Client: The target is an Hpt domain-containing protein from Jiella flava, possibly just one domain of it. Its sequence is: MTAQPSKTDLIDAKLRTLTEKFRTSTLGDIERLHEIVRDTDSEVGPRRDGMRRIAHSLAGRAGTFGFPKITAAAAELEDAIVAGQEDLEGLLQRLTAAVESELTTETVTTGG

My starting binder is a nanobody of 112 residues: EVQLVESGGGLVQAGGSLRLSCVASGITLSNNVRAWYRQPPGNERDWVATIFRRITLYADSVKGRFTVSRDNAKNTLYLQMNSLEPEDTATYYCWDNRNEIWGQGTLVTVSS

The two are predicted to dock like this:
């Protein structure tokens, strides 16, 4: 019989699992955004709306998981799309850099 | 048309090492999110590692022991597995996020 984990241990394990799912889905979102920006064959309207939805969802989730650089960059991209800005590649590069910075160095952890 | 083929699985003693390969065909690997998953006997498929551009992510259970890498010229994703434990016994799957496709899997058995 193994020792039964405490309530705090179970909560910590769930947070790690959810954070790992967030990190993985974020890379998929960035992959999809880069695909949309490079796609010259599809209609502009649906492409921009697809990018807006991804940026909106990512900003919300990144804020929830405590990734402020990702949150800010995703929100900036969403705002630019809503404002009608046509050249989004620079903002996408900034978002990608924020993801590289925050997902490869440090994650939200429980206090000691 | 798009295929992922894993190889390199086998029987290894605890403490040993294996290197898995996943060869992709029908797609170009640059900028695609790639991942390794594993399915222990009688259990659900668990995330192991993800690579996108310079970003690598690992499940806590494999951090420091496993290394994901890729060779874009060979369209190949690798998983270097060191310090193997019996708990690493599973069928290992390669995943391509863009196409939402799995490989056939390669069995790794770690004996004590």
């Amino acid at each position: 019989m193994t020792a039964q984990p405490s309530k705090t241990d179970l909560i910590d394990a769930k947070l790690r699992t959810l954070t790992e799912k967030f990190r993985t889905s974020t890379l998929g979102d960035i992959e999809r955004l880069h695909e949309i920006v490079r796609d010259t064959d599809s209609e502009v309207g649906p492409r921009r709306d697809g990018m807006r939805r991804i940026a909106h969802s990512l900003a919300g989730r990144a804020g929830t998981f405590g990734f402020p650089k990702i949150t800010a960059a995703a929100a900036e991209l969403e705002d630019a799309i809503v404002a009608g800005q046509e050249d989004l590649e620079g903002l996408l590069q900034r978002l990608t850099a924020a993801v590289e910075s925050e997902l490869t160095t440090e994650t939200v952890t429980t206090g000691g | 048309e798009v295929q992922l083929v894993e190889s390199g699985g086998g029987l290894v003693q605890a403490g040993g090492s294996l290197r898995l390969s996943c060869v992709a065909s029908g797609i170009t690997l640059s900028n695609n999110v790639r991942a390794w998953y594993r399915q222990p006997p009688g259990n659900e498929r668990d995330w192991v590692a993800t690579i996108f551009r310079r970003i690598t992510l690992y499940a806590d259970s494999v951090k420091g022991r496993f290394t994901v890498s890729r060779d874009n010229a060979k369209n190949t994703l690798y998983l270097q597995m060191n310090s193997l434990e019996p708990e690493d016994t599973a069928t290992y799957y390669c995943w391509d996020n863009r196409n939402e496709i799995w490989g056939q899997g390669t069995l790794v058995t770690v004996s004590s």

Where does it sit?

Consultant: On a mostly helical surface, where the target's L27, I30 and V99 offer nonpolar side chains among acidic ones such as E31, E35 and E100. The binder reaches it with all three CDR loops and some framework. Numbering runs sequentially along each chain, without an antibody scheme. Every structure here is computed, and every verdict on binding is drawn from those models, with nothing measured.

Client: Take the start as the baseline, the best design so far. Does a variant with R to K at position 54 and I to Q at position 55 weaken or strengthen the association?

Consultant: It is predicted to weaken it. In the baseline's CDR2, R54 forms a salt bridge with the target's E100, while I55 packs against the target's L27, V99, E100 and T104. The variant has no reliable placement, so its contacts are unknown. Lysine keeps the charge, which makes polar glutamine on a largely nonpolar patch the likelier culprit.

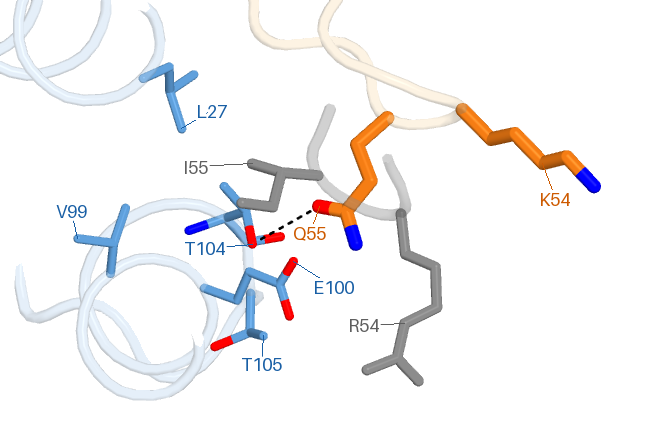
Binder swaps I to Q at position 55 and R to K at position 54 with target L27, V99 and E100, old side chains in gray, new in orange and target residues in blue. Each close-up shows one of several predicted models, with close polar atoms joined by dashes; only those that persist from model to model count as bonds in the text.

Client: What is the net effect of N to M at position 32 with N to S at position 97?

Consultant: A net loss in predicted binding. The binder's N32 only grazes the target's E31, but N97 in CDR3 hydrogen-bonds to it. The model cannot settle on a bound arrangement. Serine may be too short to keep that bond.

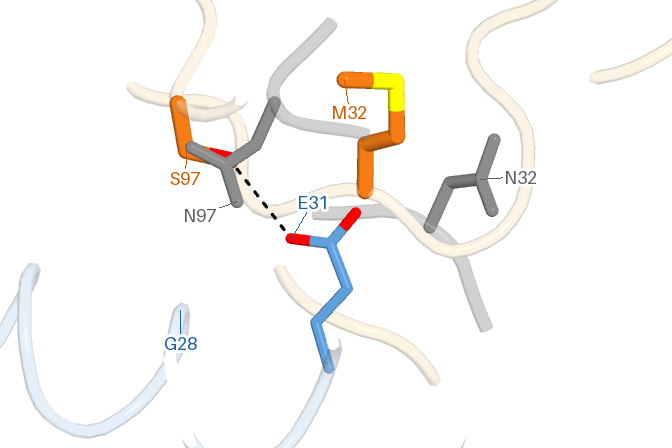
N to S at position 97 and N to M at position 32, with target G28 and E31.

Client: Does N to D at position 32 with N to K at position 97 weaken the interaction?

Consultant: Yes, the prediction is weaker, again without a dependable pose. Lysine might seem a natural partner for the target's E31, but it is much longer than asparagine, and the aspartate brings a negative charge near that same glutamate. Either could be responsible.

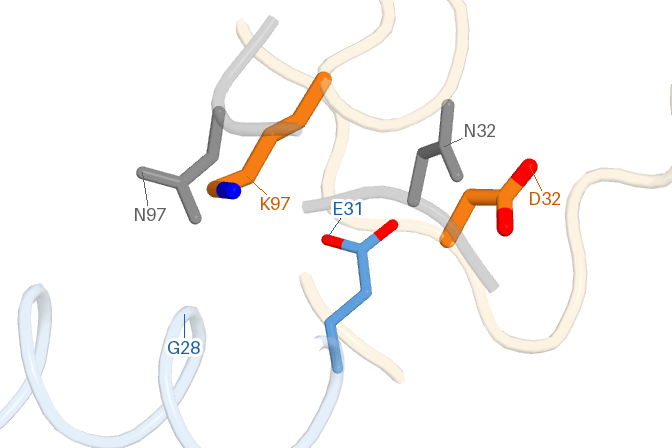
N to K at position 97 and N to D at position 32, with target G28 and E31.

Client: If you tried V to R at position 33 and R to Y at position 53, what would you anticipate?

Consultant: A decline in modelled binding. V33 in CDR1 rests on the target's L27 and E31, and its backbone hydrogen-bonds to E31. The binder's R53 lies near the target's R38, so tyrosine could remove a repulsion. Yet no convincing complex emerges, perhaps because a long, charged arginine fits poorly where valine sits.

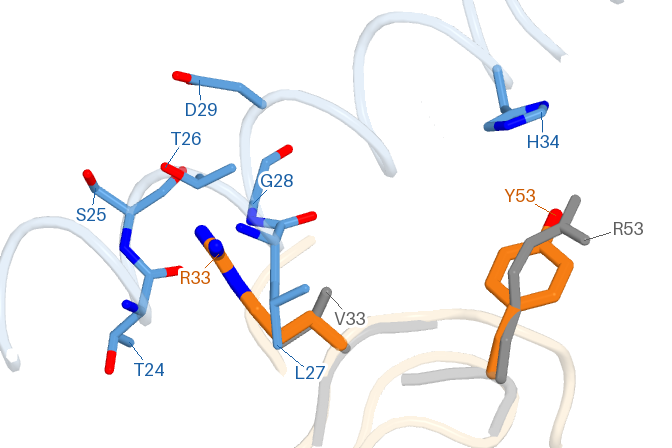
R to Y at position 53 and V to R at position 33, overlaid on the baseline pose, with target T24, L27, G28 and H34.

Client: I'm curious whether N to D at position 97 with R to S at position 98 leaves the target bound more firmly.

Consultant: No, less firmly in the prediction. Beside N97's bond to the target's E31, the binder's R98 makes a backbone hydrogen bond to E31 and both packs and forms a salt bridge with E35. The variant's position is uncertain, but adding a negative charge and removing a positive one plausibly suits these glutamates badly.

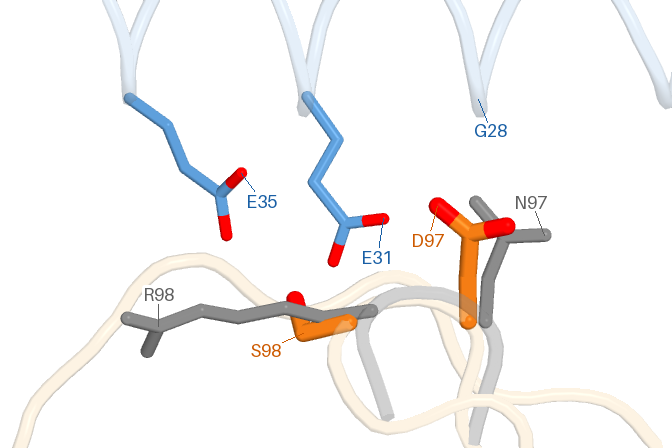
N to D at position 97 and R to S at position 98, overlaid on the baseline pose, with target E31 and E35.

Client: Do F to I at position 52 and R to N at position 54 weaken or strengthen the association?

Consultant: They are predicted to weaken it greatly, leaving no trustworthy pose. The ring of the binder's F52 covers the target's L27, I30 and E31. Isoleucine is nonpolar too but lacks that broad face, and asparagine cannot form a salt bridge with the target's E100. Both may matter.

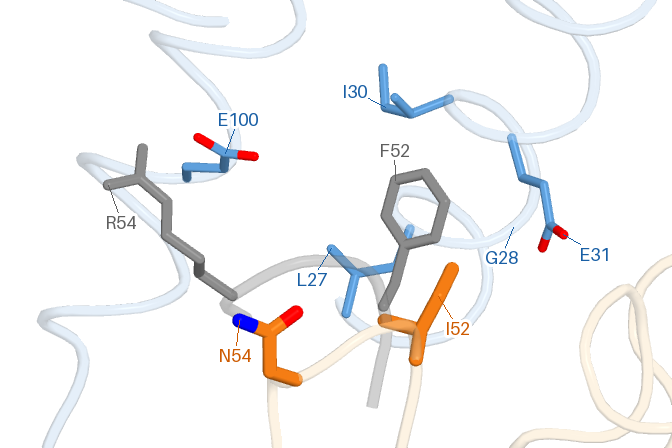
F to I at position 52 and R to N at position 54, with target L27, I30, E31 and E100.

Client: What is the net effect of N to H at position 32 with F to Y at position 52?

Consultant: A net gain in predicted binding, so this becomes the baseline. H32 only brushes the target's E31, as asparagine does, and Y52 keeps the ring contacts with L27, I30 and E31. Elsewhere the binder's R53 now meets the target's T96 and L57 meets T24, while I55 leaves T104. That suggests a small repositioning, which cannot be credited to either swap alone.

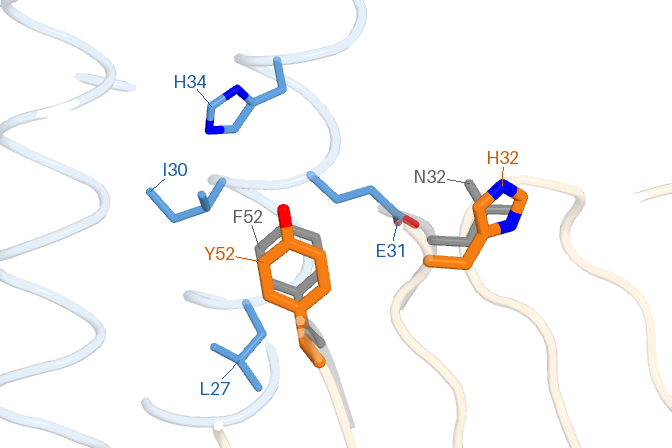
F to Y at position 52 and N to H at position 32, with target L27, I30, E31 and H34.

Client: Does V to K at position 33 with R to T at position 53 weaken the interaction?

Consultant: Yes, it is predicted to be much weaker, with no clear docking arrangement. Lysine, like arginine, puts a charge where valine packs on the target's L27, and short threonine may lose R53's contact with the target's T96. Both variants at position 33 also remove R53, so the causes stay entangled.

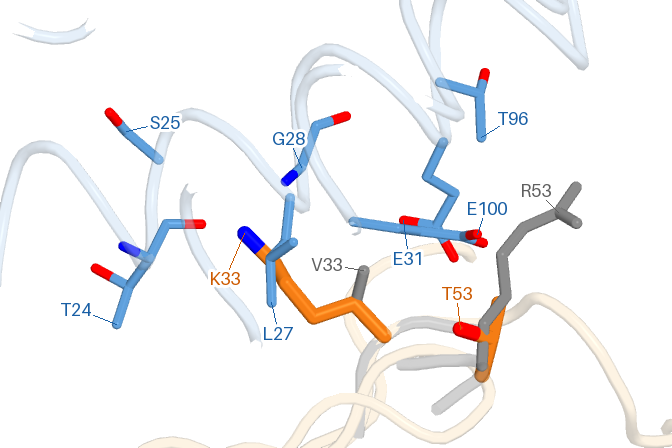
R to T at position 53 and V to K at position 33, overlaid on the baseline pose, with target L27, E31 and T96.

Client: What would you anticipate from L to F at position 57 and Y to H at position 58?

Consultant: A steep decline in computed binding. The binder's L57 nestles against the target's R23, T24 and L27, whereas Y58 hardly reaches E20. With no reliable pose I can only infer that a rigid ring is too bulky for leucine's space.

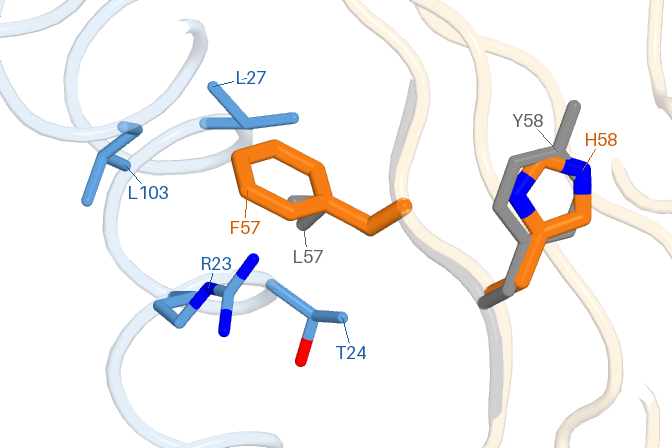
L to F at position 57 and Y to H at position 58, overlaid on the baseline pose, with target R23, T24 and L27.

Client: Would Y to L at position 52 with L to R at position 57 hold the target more firmly?

Consultant: No, far less firmly by prediction, and the binder finds no convincing seat. Both original residues pack on the target's L27. Position 52 again loses its ring, and arginine at 57 would bring a positive charge beside the target's R23.

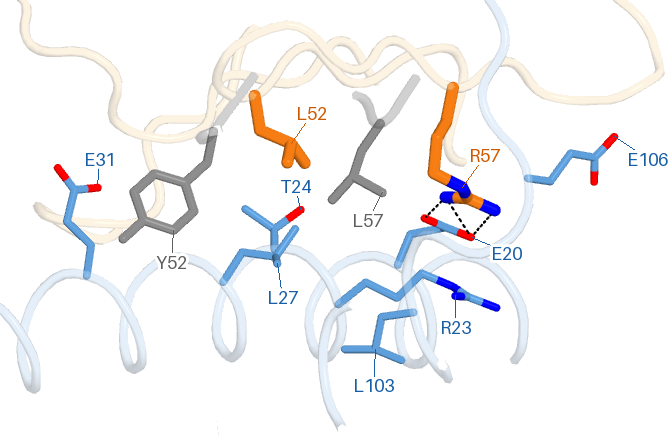
L to R at position 57 and Y to L at position 52, with target R23, T24, L27 and E31.

Client: Does the variant with R to M at position 34 and Y to D at position 58 weaken or strengthen the association?

Consultant: It strengthens it in the prediction, and both swaps carry forward. The binder's position 34 has no consistent target contact before or after, and D58 skims the target's E20 just as tyrosine does. The binder's R53 even loses its contact with the target's T96. The contacts do not explain this gain.

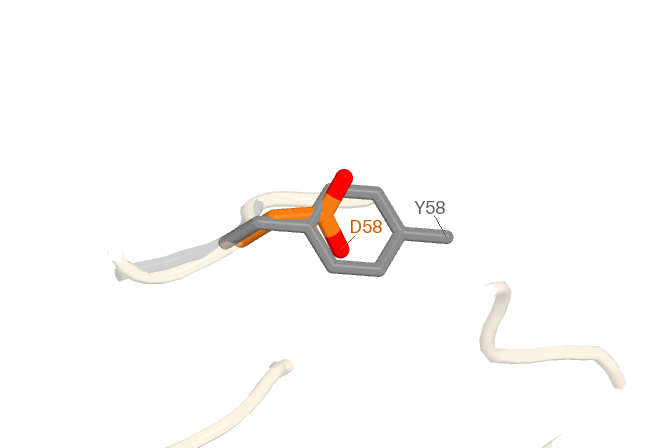
Y to D at position 58, with no target residue near enough to draw.

Client: What is the net effect of N to R at position 31 with V to L at position 33?

Consultant: A net gain in modelled binding, giving a new baseline. L33 keeps valine's packing on the target's L27 and E31 and the backbone bond to E31, and its extra carbon may fill the space better. That is tentative, since other changes look unfavorable. The binder's R31 sits near the target's like-charged R38, which asparagine scarcely touches, and framework D60 loses its salt bridge with the target's R16.

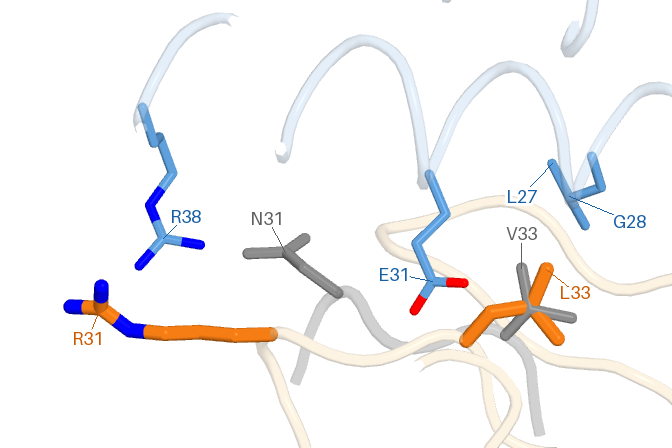
V to L at position 33 and N to R at position 31, with target L27, E31 and R38.

Client: Does L to R at position 33 with I to M at position 55 weaken the interaction?

Consultant: Yes, sharply in the prediction, with no credible pose. This time R53 is retained, which adds to the suspicion that a positive side chain is unsuitable at position 33. Flexible methionine could also fit the target's L27, V99 and E100 less snugly than branched isoleucine.

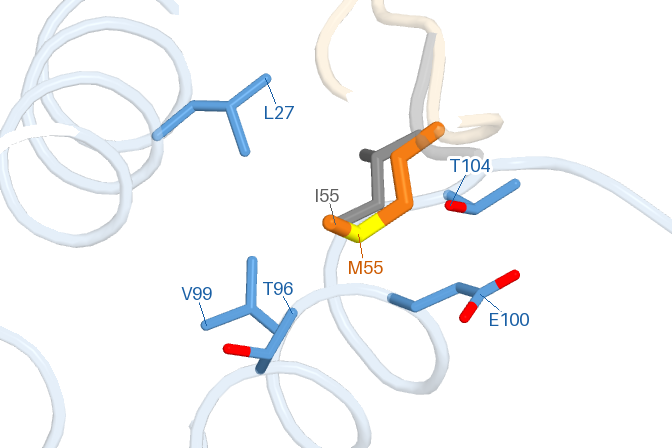
I to M at position 55, overlaid on the baseline pose, with target L27, V99 and E100.

Client: If you tried D to Y at position 58 and N to D at position 97, what would you expect?

Consultant: A large predicted decline, with the placement unresolved. The binder's D58, now just grazing the target's R23, reverts to a tyrosine that earlier baselines tolerate. The stronger suspect is aspartate at 97, which replaces a hydrogen-bond donor with a charge that would repel the target's E31.

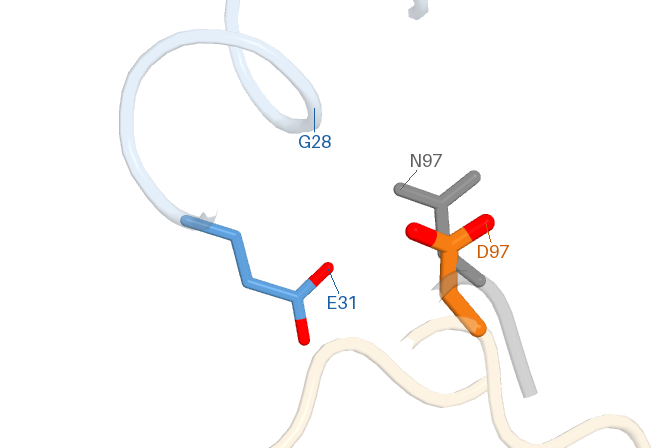
N to D at position 97, with target G28 and E31.

Client: I'm curious whether R to F at position 31 with R to Q at position 98 binds more firmly than the baseline.

Consultant: No, less firmly as modelled. F31 removes the like-charge pairing with the target's R38 and barely meets E31. Q98 still packs on the target's E35 but loses the salt bridge, and the binder's Y52 loses its packing on the target's L27 and H34. Those losses appear to outweigh any relief from repulsion.

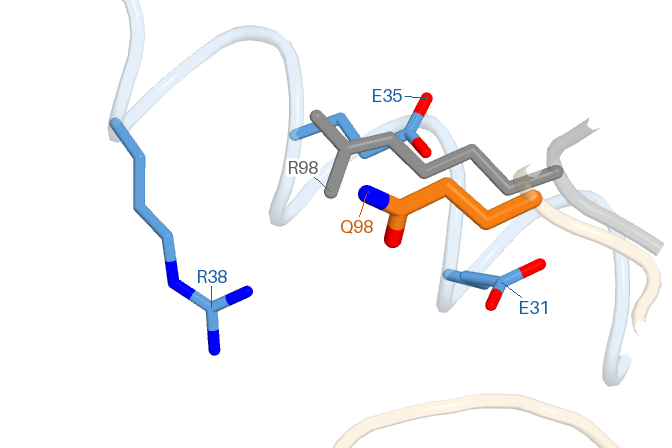
R to Q at position 98, with target E31, E35 and R38.

Client: Do I to Q at position 55 and L to N at position 57 weaken or strengthen the association?

Consultant: They are expected to weaken it severely, and no pose is dependable. Together the binder's I55 and L57 cover the target's L27, V99 and L103. Amides there would probably give up their bonds to water with little in return.

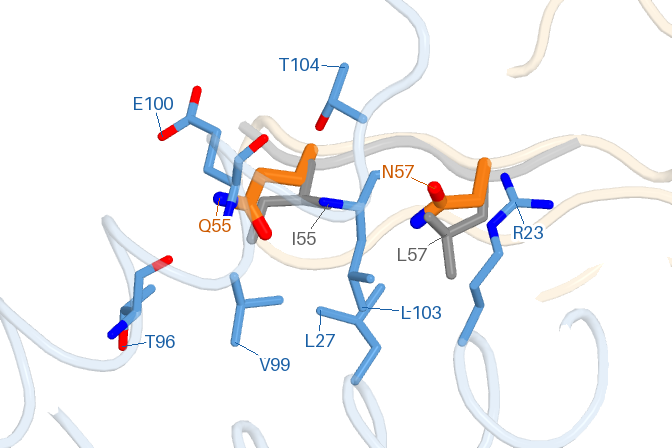
L to N at position 57 and I to Q at position 55, overlaid on the baseline pose, with target R23, L27, V99 and L103.

Client: What is the net effect of T to V at position 50 with R to N at position 98?

Consultant: A large net loss in predicted binding, without a settled pose. The binder's T50 is only at the edge of the target's L27 here, and valine is similar in size. Losing R98's salt bridge to the target's E35 seems the likelier cause, though losing threonine's hydroxyl may contribute.

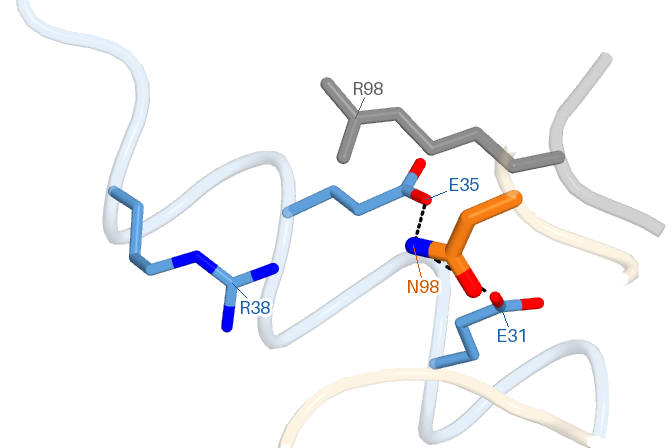
R to N at position 98, with target E31, E35 and R38.

Client: Which design is best overall?

Consultant: The baseline that carries R31, H32, L33, M34, Y52 and D58. It is predicted to bind far better than the start, with moderate confidence in its interface. Its sequence is: EVQLVESGGGLVQAGGSLRLSCVASGITLSRHLMAWYRQPPGNERDWVATIYRRITLDADSVKGRFTVSRDNAKNTLYLQMNSLEPEDTATYYCWDNRNEIWGQGTLVTVSS

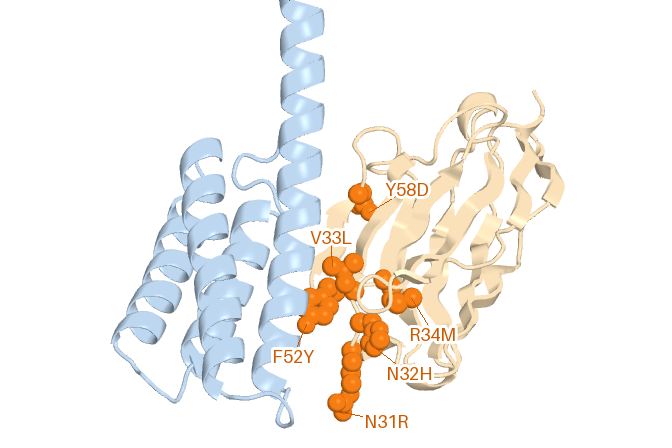
The whole final complex, with the target pale blue, the binder pale orange and side chains that differ from the start as orange spheres.

Client: So what does this target want from a binder?

Consultant: The predictions favor nonpolar cover for the target's L27 and its neighbors: leucine or valine at binder position 33, an aromatic ring at 52, isoleucine at 55 and leucine at 57. Around that core, they favor N97 bonding to the target's E31, R98 pairing with E35 and R54 pairing with E100. In the best design, the binder's R53 also hydrogen-bonds to the target's H34, and framework W47 rests on E20 and T24.

They argue against charges or amides in the core, losing the ring at 52, extra bulk at 57, an acid at 97 and neutral replacements at 98. Because the swaps all come in pairs, each preference is an inference from the pattern across variants.